Nanobody substitutions against small nuclear ribonucleoprotein E

Target, small nuclear ribonucleoprotein E from Spiralia: MAFRGNQKVQKVMVQPINLIFRYLQNKSKVQIWVYEQVNLRIEGKIIGFDEYMNLVLDDACEVHLKKNTRTNLGRILLKGDNISLIQQVIEKENK

Starting nanobody, numbered sequentially like the target: QVQLQESGGGLVQPGGSLRLSCAASGTVNKRFNMGWYRQAPGKERELVASITGRGRADYAESVEGRFTISRDNVKNTLYLQMNSLKPEDTAMYYCRDGFTNSWGQGTQVTVSS

Predicted starting complex, target first:
């Protein structure tokens, strides 16, 4: 019988550490996809990191996609093992 | 928390060298990055160099090849060796701890003839 069920698929995007450096350099706001949490994103500014992609985020918030709500978290540590994807957020200009 | 104190700034002629130091006290997370930032009059503070706990260093393009960041995890001290200094390197230089987002008070570097 093939083993199935609660298979944890670790979708870690290998991010070159220089990309994290550039996000830090540019003060970029990022959106982070949390592993196995399809309706939850974390947004914030990367202010610290280590070699294992553990991140310190400042001005962080939870973005709940289904409820369309946001919850402020302040400064958090996000463990690299929980990160599926990191995207830069491009803010729209107001006219 | 973490307290940071920079030193080693000064007045130097173009082409000269300086070595900045940043002493860290308190609870330092040696795994996370530390960095040097600088702020010239009328400009925003900018990241110059960052180094992780295992020694991975990254640099802004404007200083790559001229500046070298290093850290001593036993002494909890961060360094910036600055060679081939140019007038545009004139700024207040700040040490920063990435884990706590703590800043030092800065040390002035002035490059002028």
């Amino acid at each position: 019988m093939a083993f199935r069920g609660n298979q944890k698929v670790q979708k870690v995007m290998v991010q070159p550490i220089n990309l994290i450096f550039r996000y830090l350099q540019n003060k970029s706001k990022v959106q982070i996809w949390v592993y196995e949490q399809v309706n939850l994103r974390i947004e914030g500014k990367i202010i610290g990191f280590d070699e294992y992609m553990n991140l310190v985020l400042d001005d962080a918030c939870e973005v709940h996609l289904k409820k369309n709500t946001r919850t402020n978290l302040g400064r958090i540590l996000l463990k690299g093992d929980n990160i599926s994807l990191i995207q830069q957020v491009i803010e729209k200009e107001n006219k | 928390q973490v307290q940071l104190q920079e030193s080693g700034g000064g007045l130097v002629q173009p082409g000269g060298s300086l070595r900045l130091s940043c002493a860290a006290s308190g609870t330092v997370n040696k795994r996370f990055n530390m960095g040097w930032y600088r702020q010239a009059p009328g400009k925003e503070r900018e990241l110059v160099a960052s180094i992780t706990g295992r020694g991975r260093a990254d640099y802004a393009e404007s200083v790559e090849g001229r500046f070298t960041i290093s850290r001593d995890n036993v002494k909890n001290t961060l360094y910036l060796q600055m060679n081939s200094l140019k007038p545009e390197d004139t700024a207040m230089y700040y040490c920063r701890d990435g884990f706590t987002n703590s800043w030092g008070q800065g040390t002035q570097v002035t490059v002028s003839s």

The structures and binding effects described here come from prediction, so they are presumably reasonable guesses, but none has been measured.

Q: What happens with tryptophan in place of Phe32, in the nanobody's CDR1?

A: Predicted affinity falls. In the parent, meaning the best design so far, Phe32 lies against the target's Gly48, Phe49, Asp50, Asn54, Val56 and Leu77. The variant cannot be placed reliably, so its contacts are unknown, but the larger ring system may be too bulky for this patch.

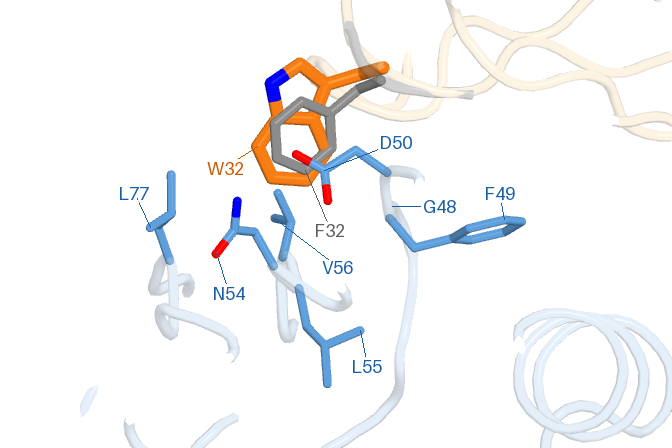
Tryptophan in place of Phe32 near target Gly48 to Asp50, Asn54 to Val56 and Leu77, with the old side chain gray, the new one orange and target residues blue. In every panel, a dashed line is a polar contact in that particular model; the discussion ignores those that don't recur across predictions.

Q: How does threonine fare in place of Asn101, in CDR3?

A: The predicted loss is large. Asn101 rests against the target's Ile47, and no dependable binding arrangement emerges with threonine. Both residues are polar, but threonine lacks the amide and has less reach, either of which could matter.

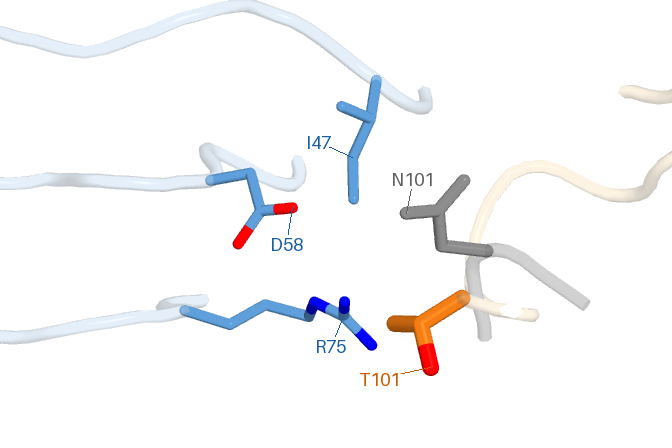
Threonine in place of Asn101, overlaid on the parent's pose, near target Ile47, Asp58 and Arg75.

Q: What about methionine in place of Phe32?

A: The calculation strongly disfavors it, and the binding position becomes uncertain. Methionine is hydrophobic but flexible, and probably cannot reproduce the flat surface that the ring presents to the target around Gly48 and Val56.

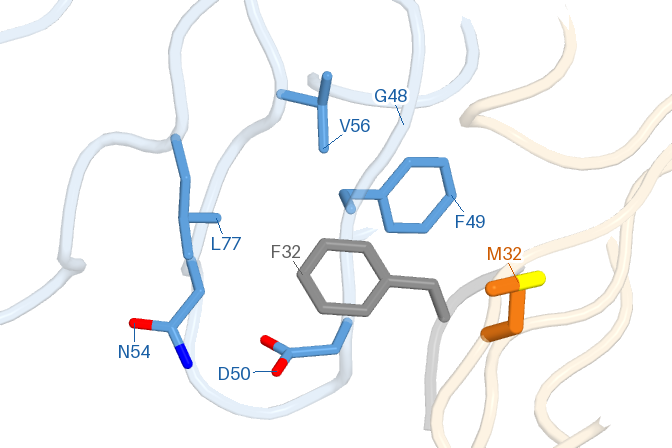
Methionine in place of Phe32, superimposed on the parent's pose, with target Gly48 to Asp50, Asn54, Val56 and Leu77.

Q: What does isoleucine do in place of Phe99, in CDR3?

A: Predicted affinity falls sharply. Phe99 makes a nonpolar contact with the target's Val56, while the variant has no trustworthy placement. Isoleucine is also nonpolar, so the shape or reach of the phenyl ring seems to count.

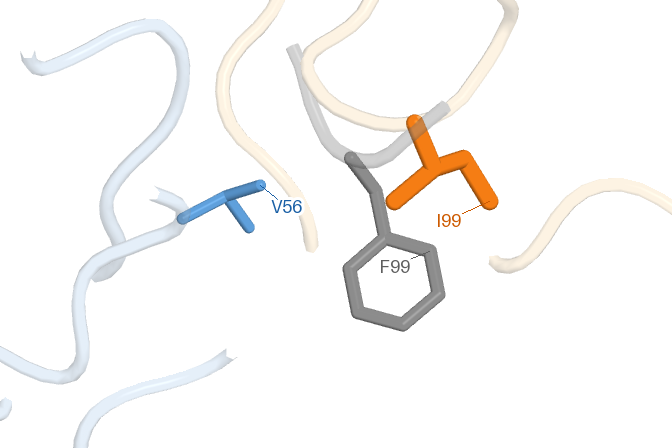
Isoleucine in place of Phe99, overlaid on the parent's pose, beside target Val56.

Q: And tryptophan in place of Tyr59, in CDR2?

A: This variant underperforms badly in silico. Tyr59 only grazes the target's Phe21, yet with tryptophan the complex is no longer modelled convincingly. So faint a contact does not explain the loss, which might originate within the nanobody itself.

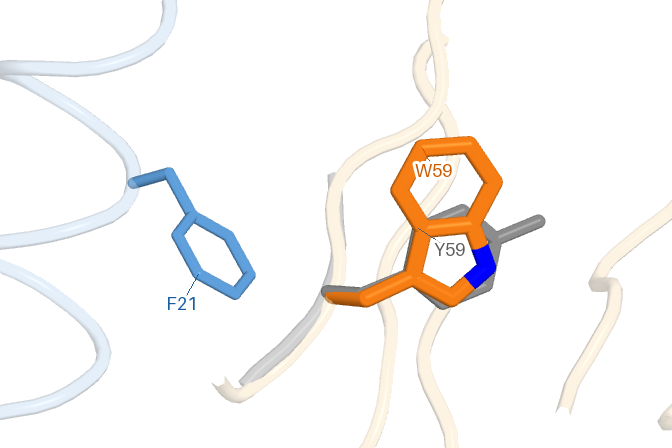
Tryptophan in place of Tyr59, set on the parent's pose, near target Phe21.

Q: What follows from arginine in place of Gly53, also in CDR2?

A: The predicted effect is strongly negative. Gly53 just brushes the target's Glu51, so a positive charge might seem attractive, but the variant finds no reliable fit. The loop may need glycine's backbone freedom, or lack room for a long side chain.

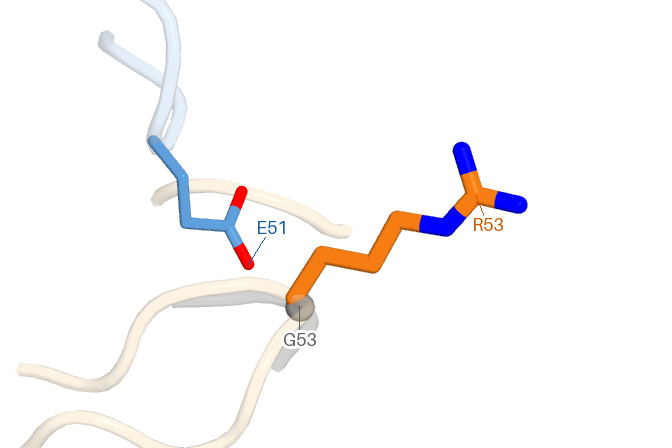
Arginine in place of Gly53, superimposed on the parent's pose, near target Glu51.

Q: How does serine do in place of Asn101?

A: It brings a large predicted loss and leaves the docking uncertain. Serine is unbranched, so threonine's branching cannot account for both results. The common factor may be the loss of asparagine's length or amide beside the target's Ile47.

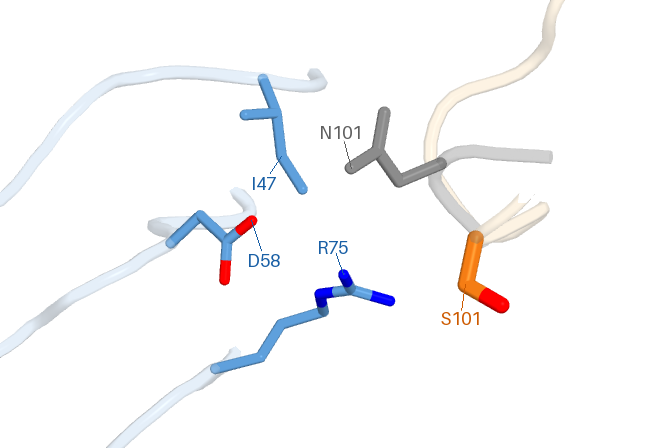
Serine in place of Asn101, overlaid on the parent's pose, with target Ile47, Asp58 and Arg75.

Q: What is the effect of tyrosine in place of Gly98, in CDR3?

A: Predicted affinity drops steeply. Gly98 makes only glancing contact with the target's Ile47, Gly48 and Val56, and the variant's position is doubtful. A large ring could crowd this approach to the target's strands or distort the loop.

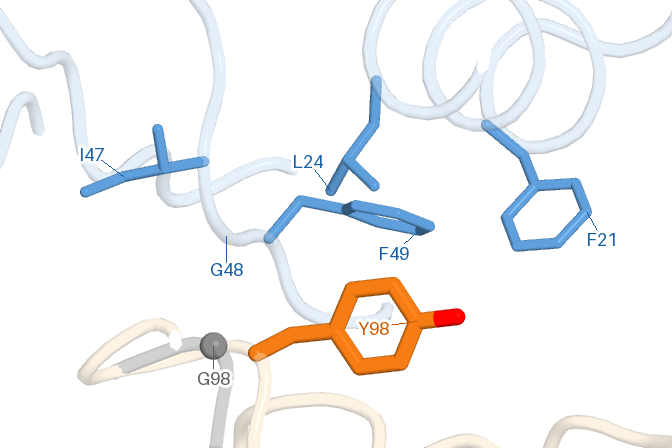
Tyrosine in place of Gly98, with target Phe21, Leu24, Ile47, Gly48 and Phe49.

Q: How about asparagine in place of Phe32?

A: It is heavily disfavored by the calculation, which yields no credible complex. A small polar amide is presumably a poor substitute for a ring lying against the target's Phe49, Val56 and Leu77.

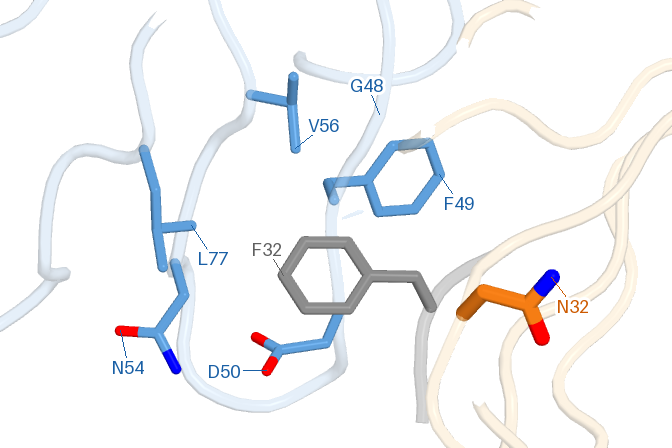
Asparagine in place of Phe32, set on the parent's pose, near target Gly48 to Asp50, Asn54, Val56 and Leu77.

Q: What happens with serine in place of Arg31, in CDR1?

A: Predicted affinity rises, and this variant becomes the parent. Arg31 leans against the target's Tyr52, whereas Ser31 forms a hydrogen bond with the target's Asp50. A short hydroxyl side chain suits a nearby carboxylate, and probably costs less to hold still than a long, flexible arginine.

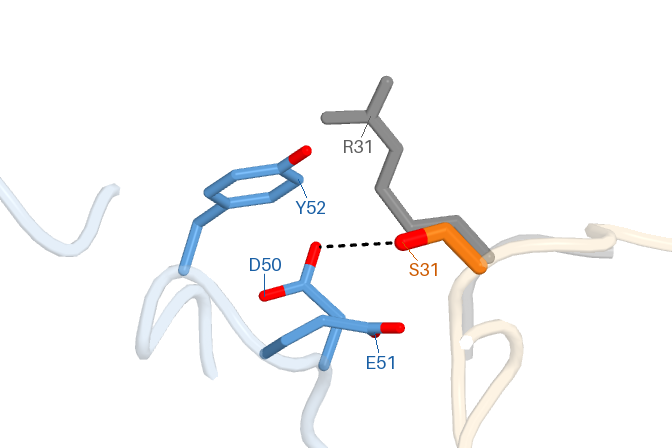
Serine in place of Arg31, beside target Asp50, Glu51 and Tyr52.

Q: With Ser31 carried forward, how does tyrosine fare in place of Phe99?

A: It falls far short of the parent in silico, with no well-supported binding geometry. The ring that meets the target's Val56 is kept, and only a hydroxyl is added. Together with the isoleucine result, this suggests a site sensitive to both shape and polarity.

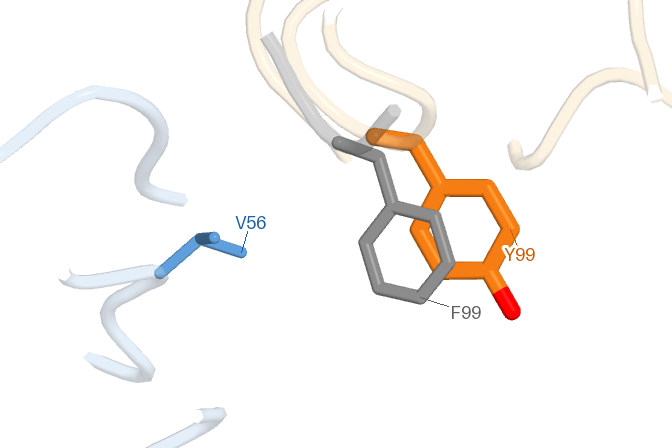
Tyrosine in place of Phe99, overlaid on the parent's pose, beside target Val56.

Q: What does threonine do in place of Asn33, in CDR1?

A: The result is a large predicted loss. Asn33 rests against the target's Phe49 and hydrogen bonds to that residue's backbone through both its own backbone and its side chain. The variant cannot be docked with confidence, perhaps because threonine cannot reproduce the amide's bond.

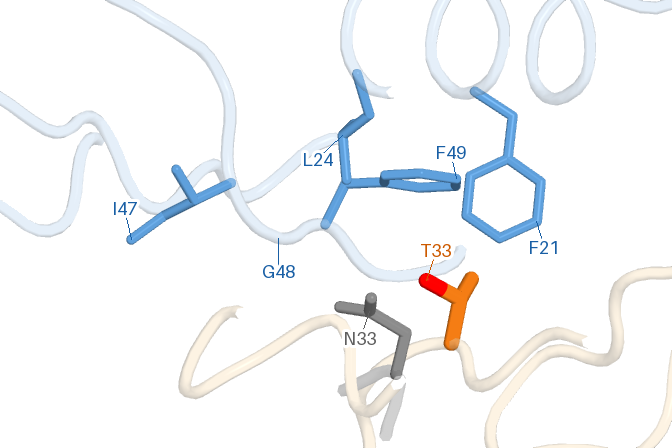
Threonine in place of Asn33, with target Phe21, Leu24, Ile47, Gly48 and Phe49.

Q: And leucine in place of Phe32?

A: Predicted affinity falls a long way, and the placement is unreliable. In this parent, Phe32 touches the target's Leu55 as well as its earlier partners. Leucine, methionine and asparagine all lose heavily and tryptophan less so, which suggests that the patch prefers an aromatic ring of phenylalanine's size.

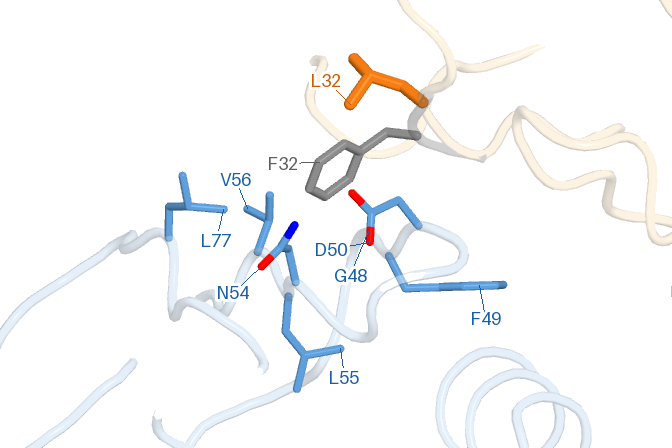
Leucine in place of Phe32, superimposed on the parent's pose, with target Gly48 to Asp50, Asn54 to Val56 and Leu77.

Q: What comes of glycine in place of Ser31?

A: The calculation disfavors it strongly and settles on no clear arrangement. Glycine has no hydroxyl to offer the target's Asp50. Arg31 lacks that hydrogen bond too, yet supports a modelled complex, so glycine may also loosen the loop or leave too little surface for contact.

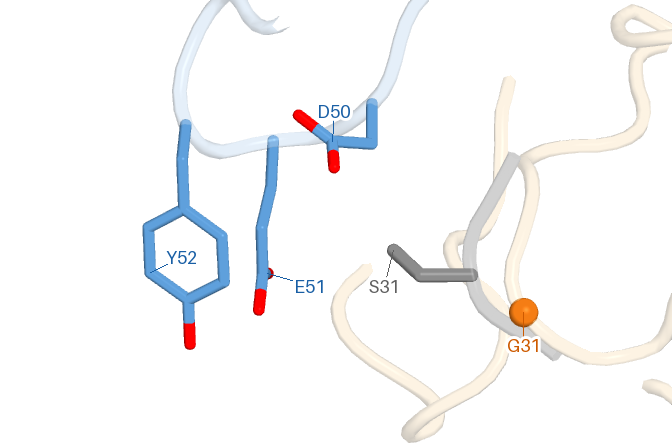
Glycine in place of Ser31, near target Asp50, Glu51 and Tyr52.

Q: How does phenylalanine do in place of the nanobody's Asp58, in CDR2?

A: It gives a predicted gain, and the variant becomes the new parent, keeping Ser31. The aspartate sits against the target's Phe21, a charged group beside a nonpolar ring. Phe58 keeps that contact and also reaches the target's Ile17, Asn18 and Phe49, a largely hydrophobic surface that plausibly suits it better. Meanwhile, the nanobody's Arg56 trades its contact with Ile17 for a hydrogen bond to Asn18, which may contribute.

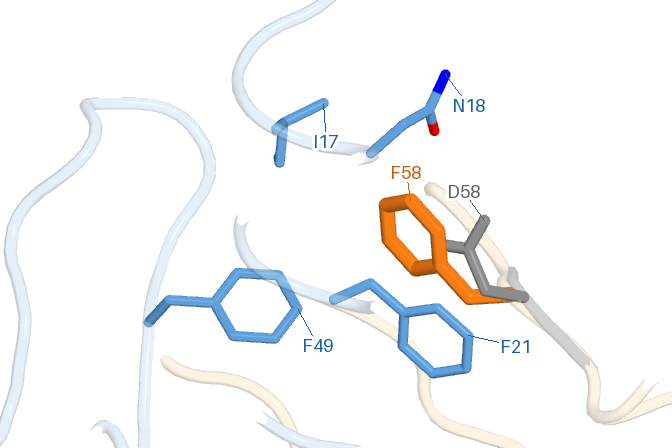
Phenylalanine in place of the nanobody's Asp58, with target Ile17, Asn18, Phe21 and Phe49.

Q: What is the effect of histidine in place of the nanobody's Thr52, in CDR2?

A: The predicted effect is markedly negative, so the parent stays. Thr52 nestles against the target's Phe49 and Glu51 and hydrogen bonds to the latter. The variant's binding mode is unresolved, and histidine's ring may be too large to fit while keeping that bond.

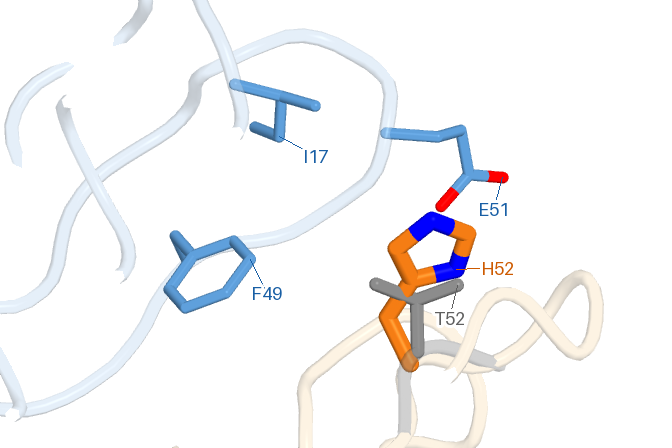
Histidine in place of the nanobody's Thr52, near target Ile17, Phe49 and Glu51.

The best design overall has serine in place of Arg31 and phenylalanine in place of Asp58. It far outperforms the starting nanobody in silico, although its predicted interface is only moderately confident.

Final nanobody: QVQLQESGGGLVQPGGSLRLSCAASGTVNKSFNMGWYRQAPGKERELVASITGRGRAFYAESVEGRFTISRDNVKNTLYLQMNSLKPEDTAMYYCRDGFTNSWGQGTQVTVSS

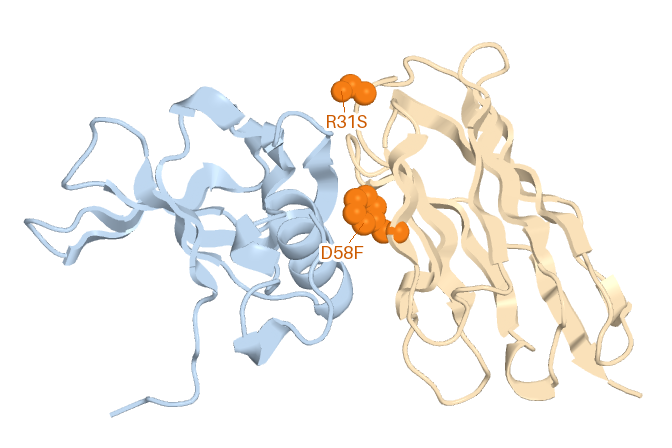
The whole final complex, with the target pale blue, the nanobody pale orange and the side chains that differ from the start as orange spheres.

So what does this target want from a binder? On the target's strands, the predictions favor phenylalanine at nanobody position 32, over the patch around Gly48, Phe49, Val56 and Leu77, and another at 99, against Val56. They favor asparagine at 33, bonding to the backbone of target Phe49, and at 101, beside target Ile47. Toward the helical surface of Ile17, Asn18 and Phe21, they prefer an aromatic ring to an acid at nanobody position 58. At the target's acidic Asp50 and Glu51, they favor small hydroxyl side chains, namely Ser31 and Thr52.

Other modelled contacts remain untested by substitution. The nanobody's Leu47 and Ser50 meet target Phe21, its Arg54 forms a salt bridge with Glu51, and its Arg56, Arg96 and Thr100 hydrogen bond to Asn18, Ile47 and Arg75, respectively.

The predictions argue against adding bulk at the nanobody's Thr52, Gly53, Tyr59 or Gly98, against glycine at 31, and against exchanging its interface asparagines for serine or threonine where tried. They also discourage seemingly conservative replacements of Phe32 and Phe99, where the particular shape of the side chain appears to matter as well as its hydrophobicity.